The target is a CRM domain-containing protein from Scardovia.

Target sequence: MTDFAQAPREDPTAGNPALPQDGFPQGDTASSPAPHLEPGRVRKPLTKSQIKSLRTLAQPLKPLVIIGKNNVTDAVANQVDQTLEGRELVKVQVLGESDVSSAEAAAALADRLHAAVISVMGKRAVLYRRSRRNDIDHIRLGV

Starting binder sequence: QNIEFESEEDFLEFYEEIMETLAIYLRKIARGEYTEEILEPIYYIMEDLIDLLEALEEFEERNQ

All structures and binding effects described here come from computation, not from measurement.

## Mutant 1

With p.Tyr25Trp and p.Tyr44Leu, the binder comes out behind in the prediction. Trp25 keeps the contact Tyr25 makes with target Pro60. In the second helix, however, Tyr44 lies across target Leu61, Lys62 and Pro63, while Leu44 reaches only Lys62, and the binder shifts. Losing the broad ring may be the cost, though the two changes cannot be separated.

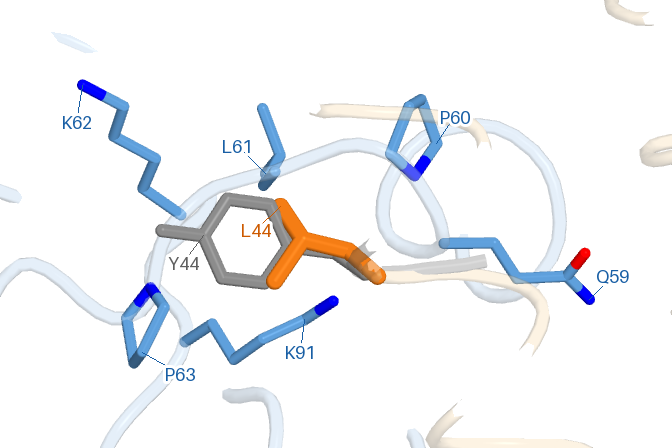
p.Tyr44Leu near target Leu61, Lys62 and Pro63, with the old side chain gray, the new one orange and target residues blue. Each close-up shows one of several predicted models, with close polar atoms joined by dashes; the text follows the consensus of the predictions, so the two can differ.

## Mutant 2

The change p.Ile3Glu is predicted to be tolerated, with no real gain. Ile3, in the binder's N-terminal loop, only grazes target Val120, so there is presumably little to lose. Glu3 makes no lasting contact, and the binder repositions. The starting design remains the parent.

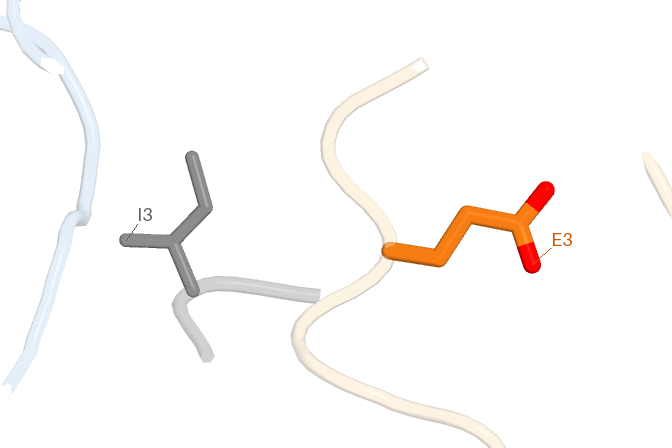
p.Ile3Glu, with the old binder laid onto the new pose and no target residue close enough to draw.

## Mutant 3

Combining p.Glu17Leu and p.Tyr44Met makes the binder far less likely to bind, by the model, and it cannot be placed reliably. In the parent, Glu17 of the first helix rests against target Lys52 and forms a salt bridge with target Arg55. Leucine lacks that charge, and methionine lacks the flat face of Tyr44. Either loss could be responsible.

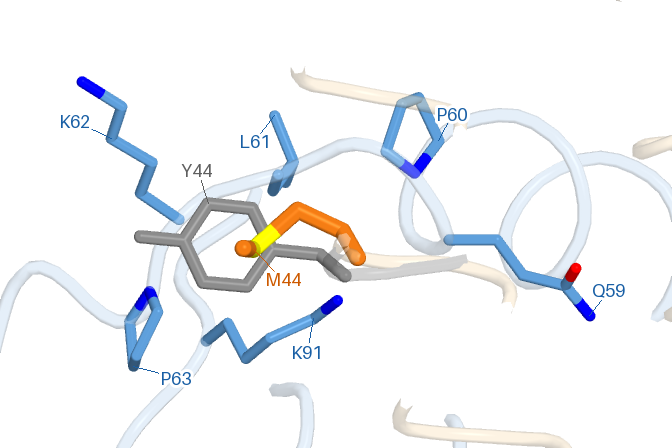
p.Tyr44Met beside target Leu61, Lys62 and Pro63.

## Mutant 4

The pair p.Glu13Trp and p.Ile24Leu is predicted to impair binding, leaving the binder's position uncertain. Both sit in the first helix, where Glu13 brushes target Lys52 and Arg55 and Ile24 has no steady partner. An acid may suit those positive neighbours better than a bulky ring, but such faint contacts explain little.

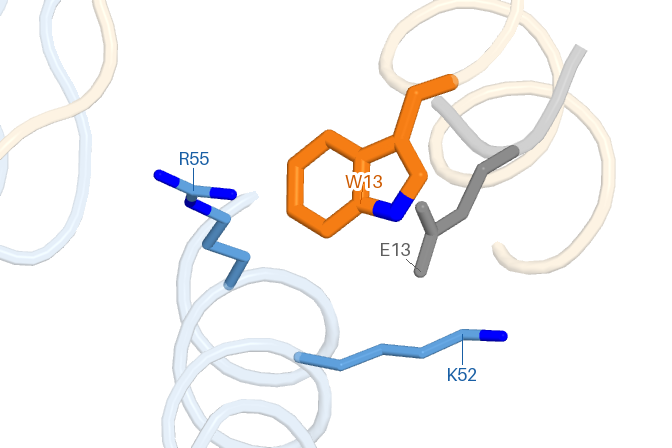
p.Glu13Trp near target Lys52 and Arg55.

## Mutant 5

Together, p.Asn2Ser and p.Glu4Ile come out ahead in the prediction. In the binder's N-terminal loop, residue 2 trades a light touch on target Val120 for one on Gly122. Glu4 has no stable contact, whereas Ile4 settles against target Met121. This hydrophobic pairing is a plausible source of the gain, although it is not tested alone. The mutant becomes the parent.

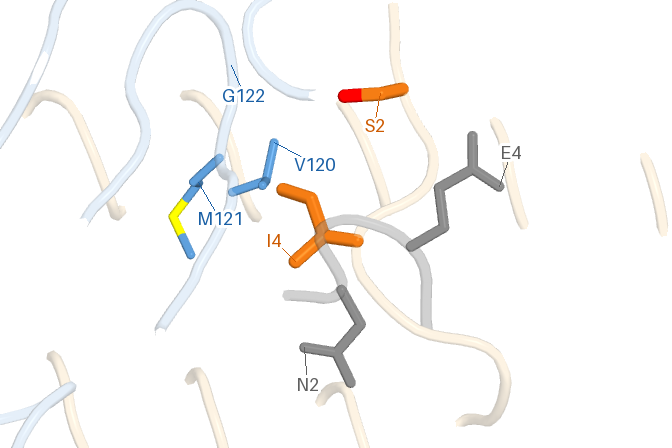
p.Asn2Ser and p.Glu4Ile near target Val120, Met121 and Gly122, with the old binder laid onto the new pose.

## Mutant 6

Introducing p.Pro41Tyr and p.Asp48Ala into the second helix is predicted to be severely damaging, and no dependable arrangement emerges. The parent's Pro41 sits against target Pro60, while its Asp48 contacts target Met121 and forms a salt bridge with Arg124. Tyrosine may crowd the first site, and alanine removes the charge from the second.

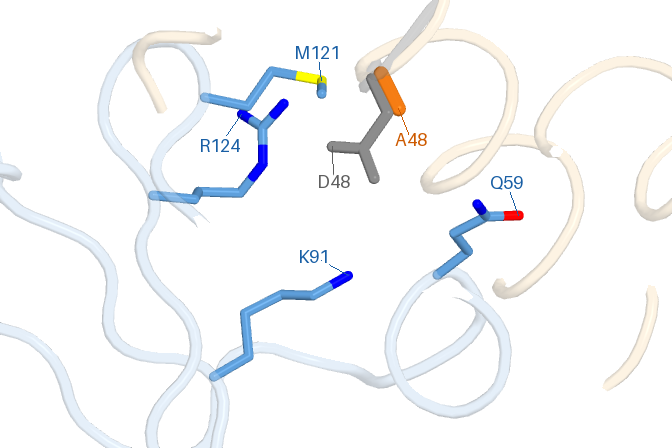
p.Asp48Ala near target Lys91, Met121 and Arg124, with the mutant laid onto the parent's pose.

## Mutant 7

On its own, p.Tyr44Asn falls far behind in the prediction. The model no longer settles on a complex. Asparagine is small and polar, a poor substitute for a ring spanning the target loop from Leu61 to Pro63. Together with the leucine and methionine mutants, this suggests that the loop needs a broad aromatic surface.

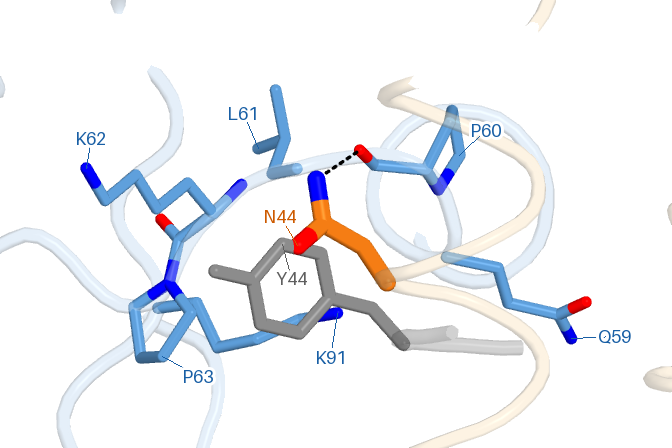
p.Tyr44Asn beside target Leu61, Lys62 and Pro63.

## Mutant 8

The single change p.Asp48Val is predicted to impair binding sharply, again without a trustworthy placement. Valine might still suit target Met121, but it cannot replace the salt bridge to Arg124. Since the mutant containing Ala48 also fares badly, the binder probably needs an acid facing this positive patch.

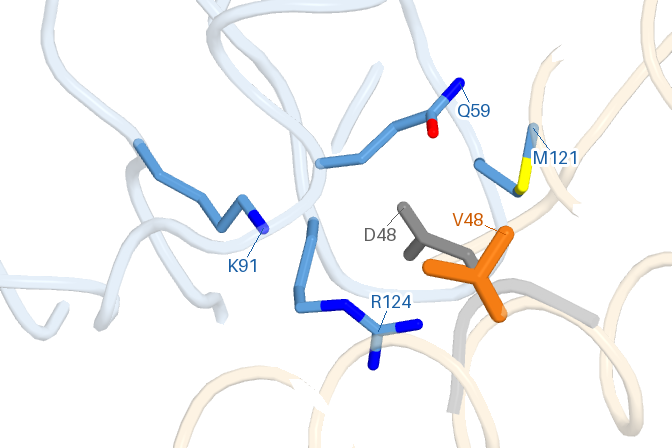
p.Asp48Val near target Lys91, Met121 and Arg124, with the mutant laid onto the parent's pose.

## Mutant 9

A binder carrying p.Phe14Tyr and p.Ile45Leu is much less likely to bind, by the model, and its docking is unresolved. In the parent, Phe14 lies against target Arg55 and Met121, and Ile45 against target Gln59 and Pro60. An added hydroxyl and a moved branch point are modest changes, so at least one site may demand a close fit.

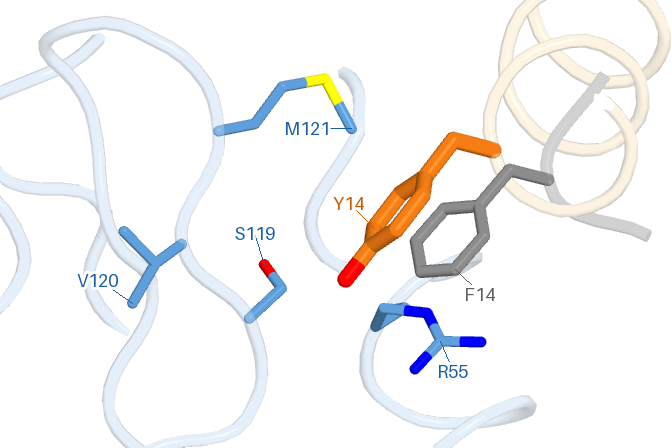
p.Phe14Tyr near target Arg55 and Met121.

## Mutant 10

With p.Glu40Tyr, the design comes out behind in the prediction. Glu40, in the second helix, skims target Lys62, while Tyr40 finds no steady partner. Binder Tyr44 gains a contact with target Pro60, evidently without compensating. The loss may reflect a weaker electrostatic attraction to the lysine.

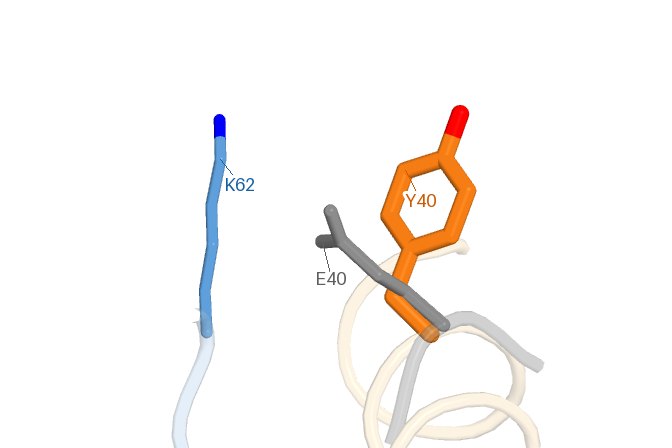
p.Glu40Tyr near target Lys62.

## Mutant 11

The change p.Ile45Thr is predicted to be damaging. Ile45 fits against target Gln59 and Pro60, which the smaller, more polar threonine hardly reaches. Binder Tyr44 picks up target Pro60, but binder Phe14 loses target Met121. Position 45 seems to need the hydrophobic bulk and shape of isoleucine.

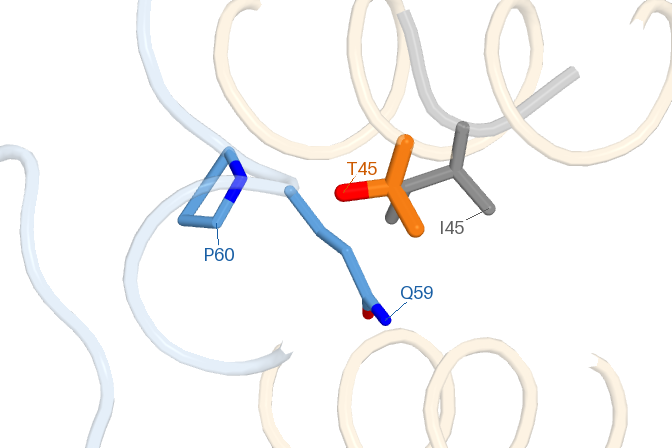
p.Ile45Thr beside target Gln59 and Pro60.

## Mutant 12

The combination of p.Phe5Pro and p.Pro41Ala is predicted to improve binding greatly. Ala41 preserves the contact with target Pro60, and Pro5 lightly meets target Val120, where Phe5 has no steady contact.

The larger differences lie elsewhere. Binder Ser2 gains a hydrogen bond involving backbone with target Arg55. Binder Ile3 now rests on target Ile118 and forms a backbone-to-backbone hydrogen bond with Val120, while binder Ile4 and Phe14 leave target Met121. Proline may restrain the N-terminal loop alongside the target strand, and alanine may favor the second helix, but neither effect is isolated. Both changes pass into the new parent.

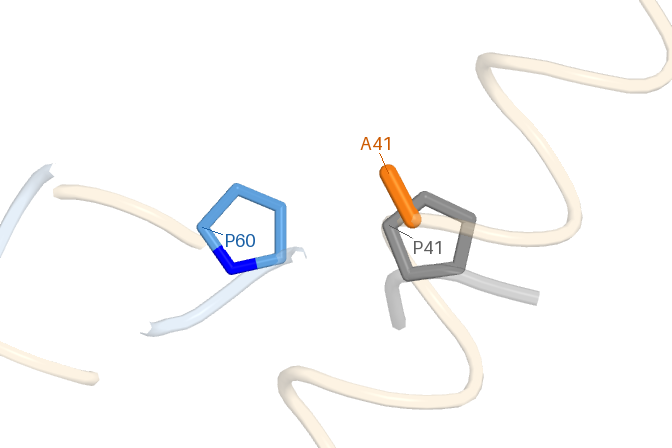
p.Pro41Ala beside target Pro60.

## Mutant 13

Predicted binding is essentially unchanged by p.Glu47Gln. In the second helix, Gln47 retains the backbone hydrogen bond with target Arg124 but gives up the salt bridge. Binder Asp48 also loses its bridge to that arginine, while binder Gln1 gains contact with target Ile51. The charge at position 47 appears dispensable, and the parent stands.

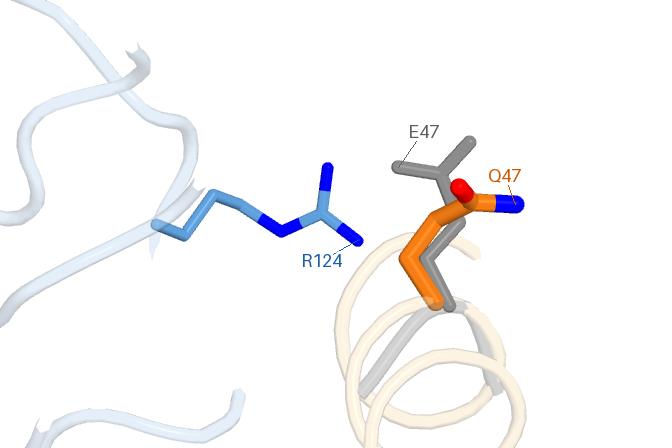
p.Glu47Gln beside target Arg124, with the old binder laid onto the new pose.

## Mutant 14

Tried in the current parent, p.Ile3Glu again comes out level in the prediction. Ile3 now lies against target Ile51, Val117 and Ile118, and glutamate keeps these contacts along with the backbone hydrogen bond to Val120. That bond does not require a particular side chain, which may explain the tolerance. The change is not kept.

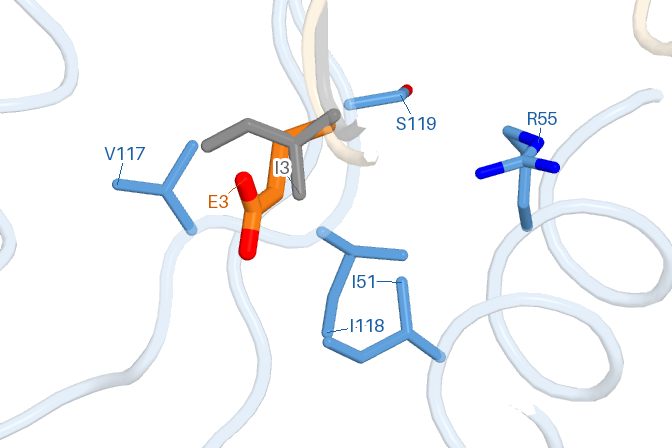
p.Ile3Glu near target Ile51, Val117 and Ile118.

## Mutant 15

The model rates p.Ile3Tyr about as likely to bind as the parent, which is retained. Tyr3 leaves target Ile51 and contacts Val117, Ile118 and Val120, with the backbone hydrogen bond intact. Aliphatic, acidic and aromatic residues all serve here, suggesting that the main chain matters most.

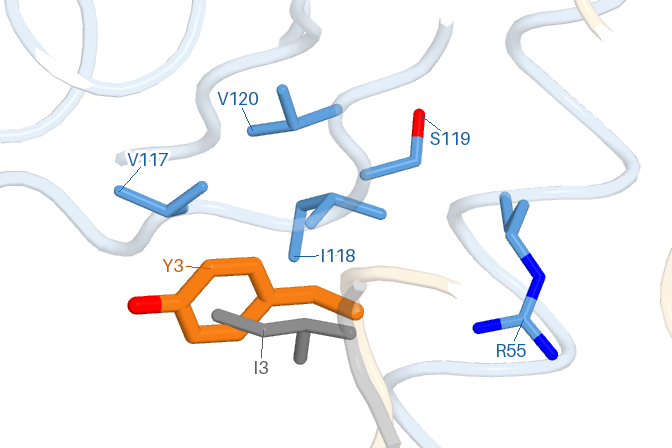
p.Ile3Tyr near target Val117, Ile118 and Val120, with the old binder laid onto the new pose.

## Mutant 16

The change p.Ala55Asp is predicted to be advantageous and is kept. Ala55, in the second helix, only just reaches target Gly122, whereas Asp55 hydrogen-bonds to its backbone. Glycine leaves its main chain accessible, and this new bond probably helps. Binder Phe14 also regains target Met121, and binder Glu47 settles against target Arg124, although binder Asp48 loses its salt bridge to that arginine.

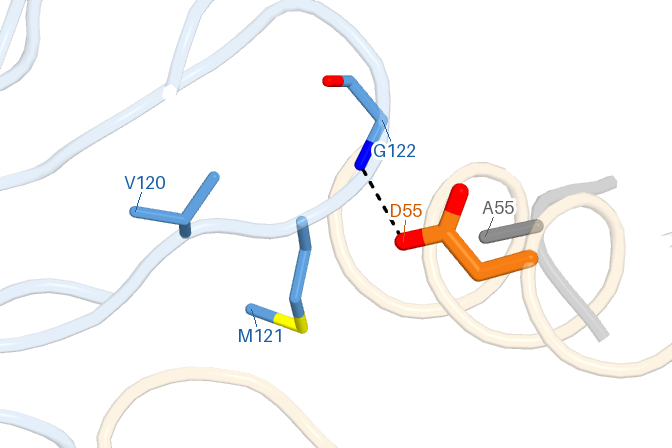
p.Ala55Asp near target Val120, Met121 and Gly122.

## What the target wants

The best design is mutant 16, which carries p.Asn2Ser, p.Glu4Ile, p.Phe5Pro, p.Pro41Ala and p.Ala55Asp. It comes out far ahead of the start in the prediction, with a confidently modelled interface.

Final binder sequence: QSIIPESEEDFLEFYEEIMETLAIYLRKIARGEYTEEILEAIYYIMEDLIDLLEDLEEFEERNQ

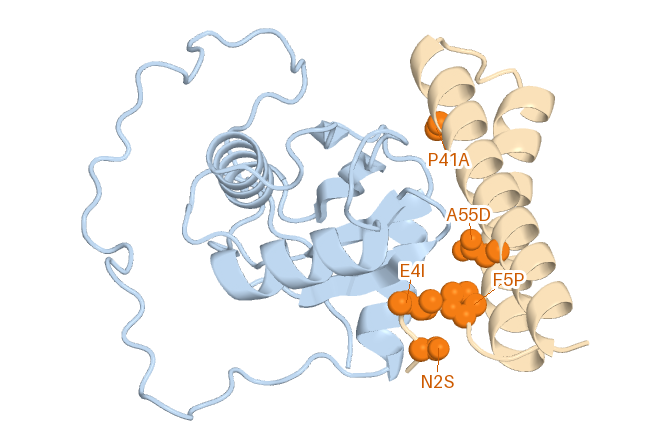
The final complex, with the target pale blue, the binder pale orange and side chains that differ from the start as orange spheres.

The predictions favor close packing around the target stretch from Gln59 to Pro63. This means a broad aromatic ring at binder position 44, isoleucine at 45 and, less certainly, a small residue at 41. Binder Thr21 adds a hydrogen bond to target Gln59, and binder Phe14, Ile18 and Leu52 gather around target Met121.

They also favor acids opposite the target's positive residues. In the final model, binder Asp48 pairs with target Lys91, binder Glu47 and Asp51 with target Arg124, and binder Glu13 and Glu17 with target Lys52 and Arg55. The evidence for needing an acid is strongest at position 48, even though its partner varies, while position 47 accepts glutamine.

Along the target strand and adjoining loop, the model prefers backbone recognition: the main chain of binder residue 3 bonds to target Val120, with latitude in its side chain, and binder Asp55 bonds to target Gly122. The changes to avoid, by these predictions, are replacing the binder's Tyr44 with a nonaromatic residue, making Asp48 hydrophobic, shrinking Ile45 to threonine and exchanging Glu40 for tyrosine.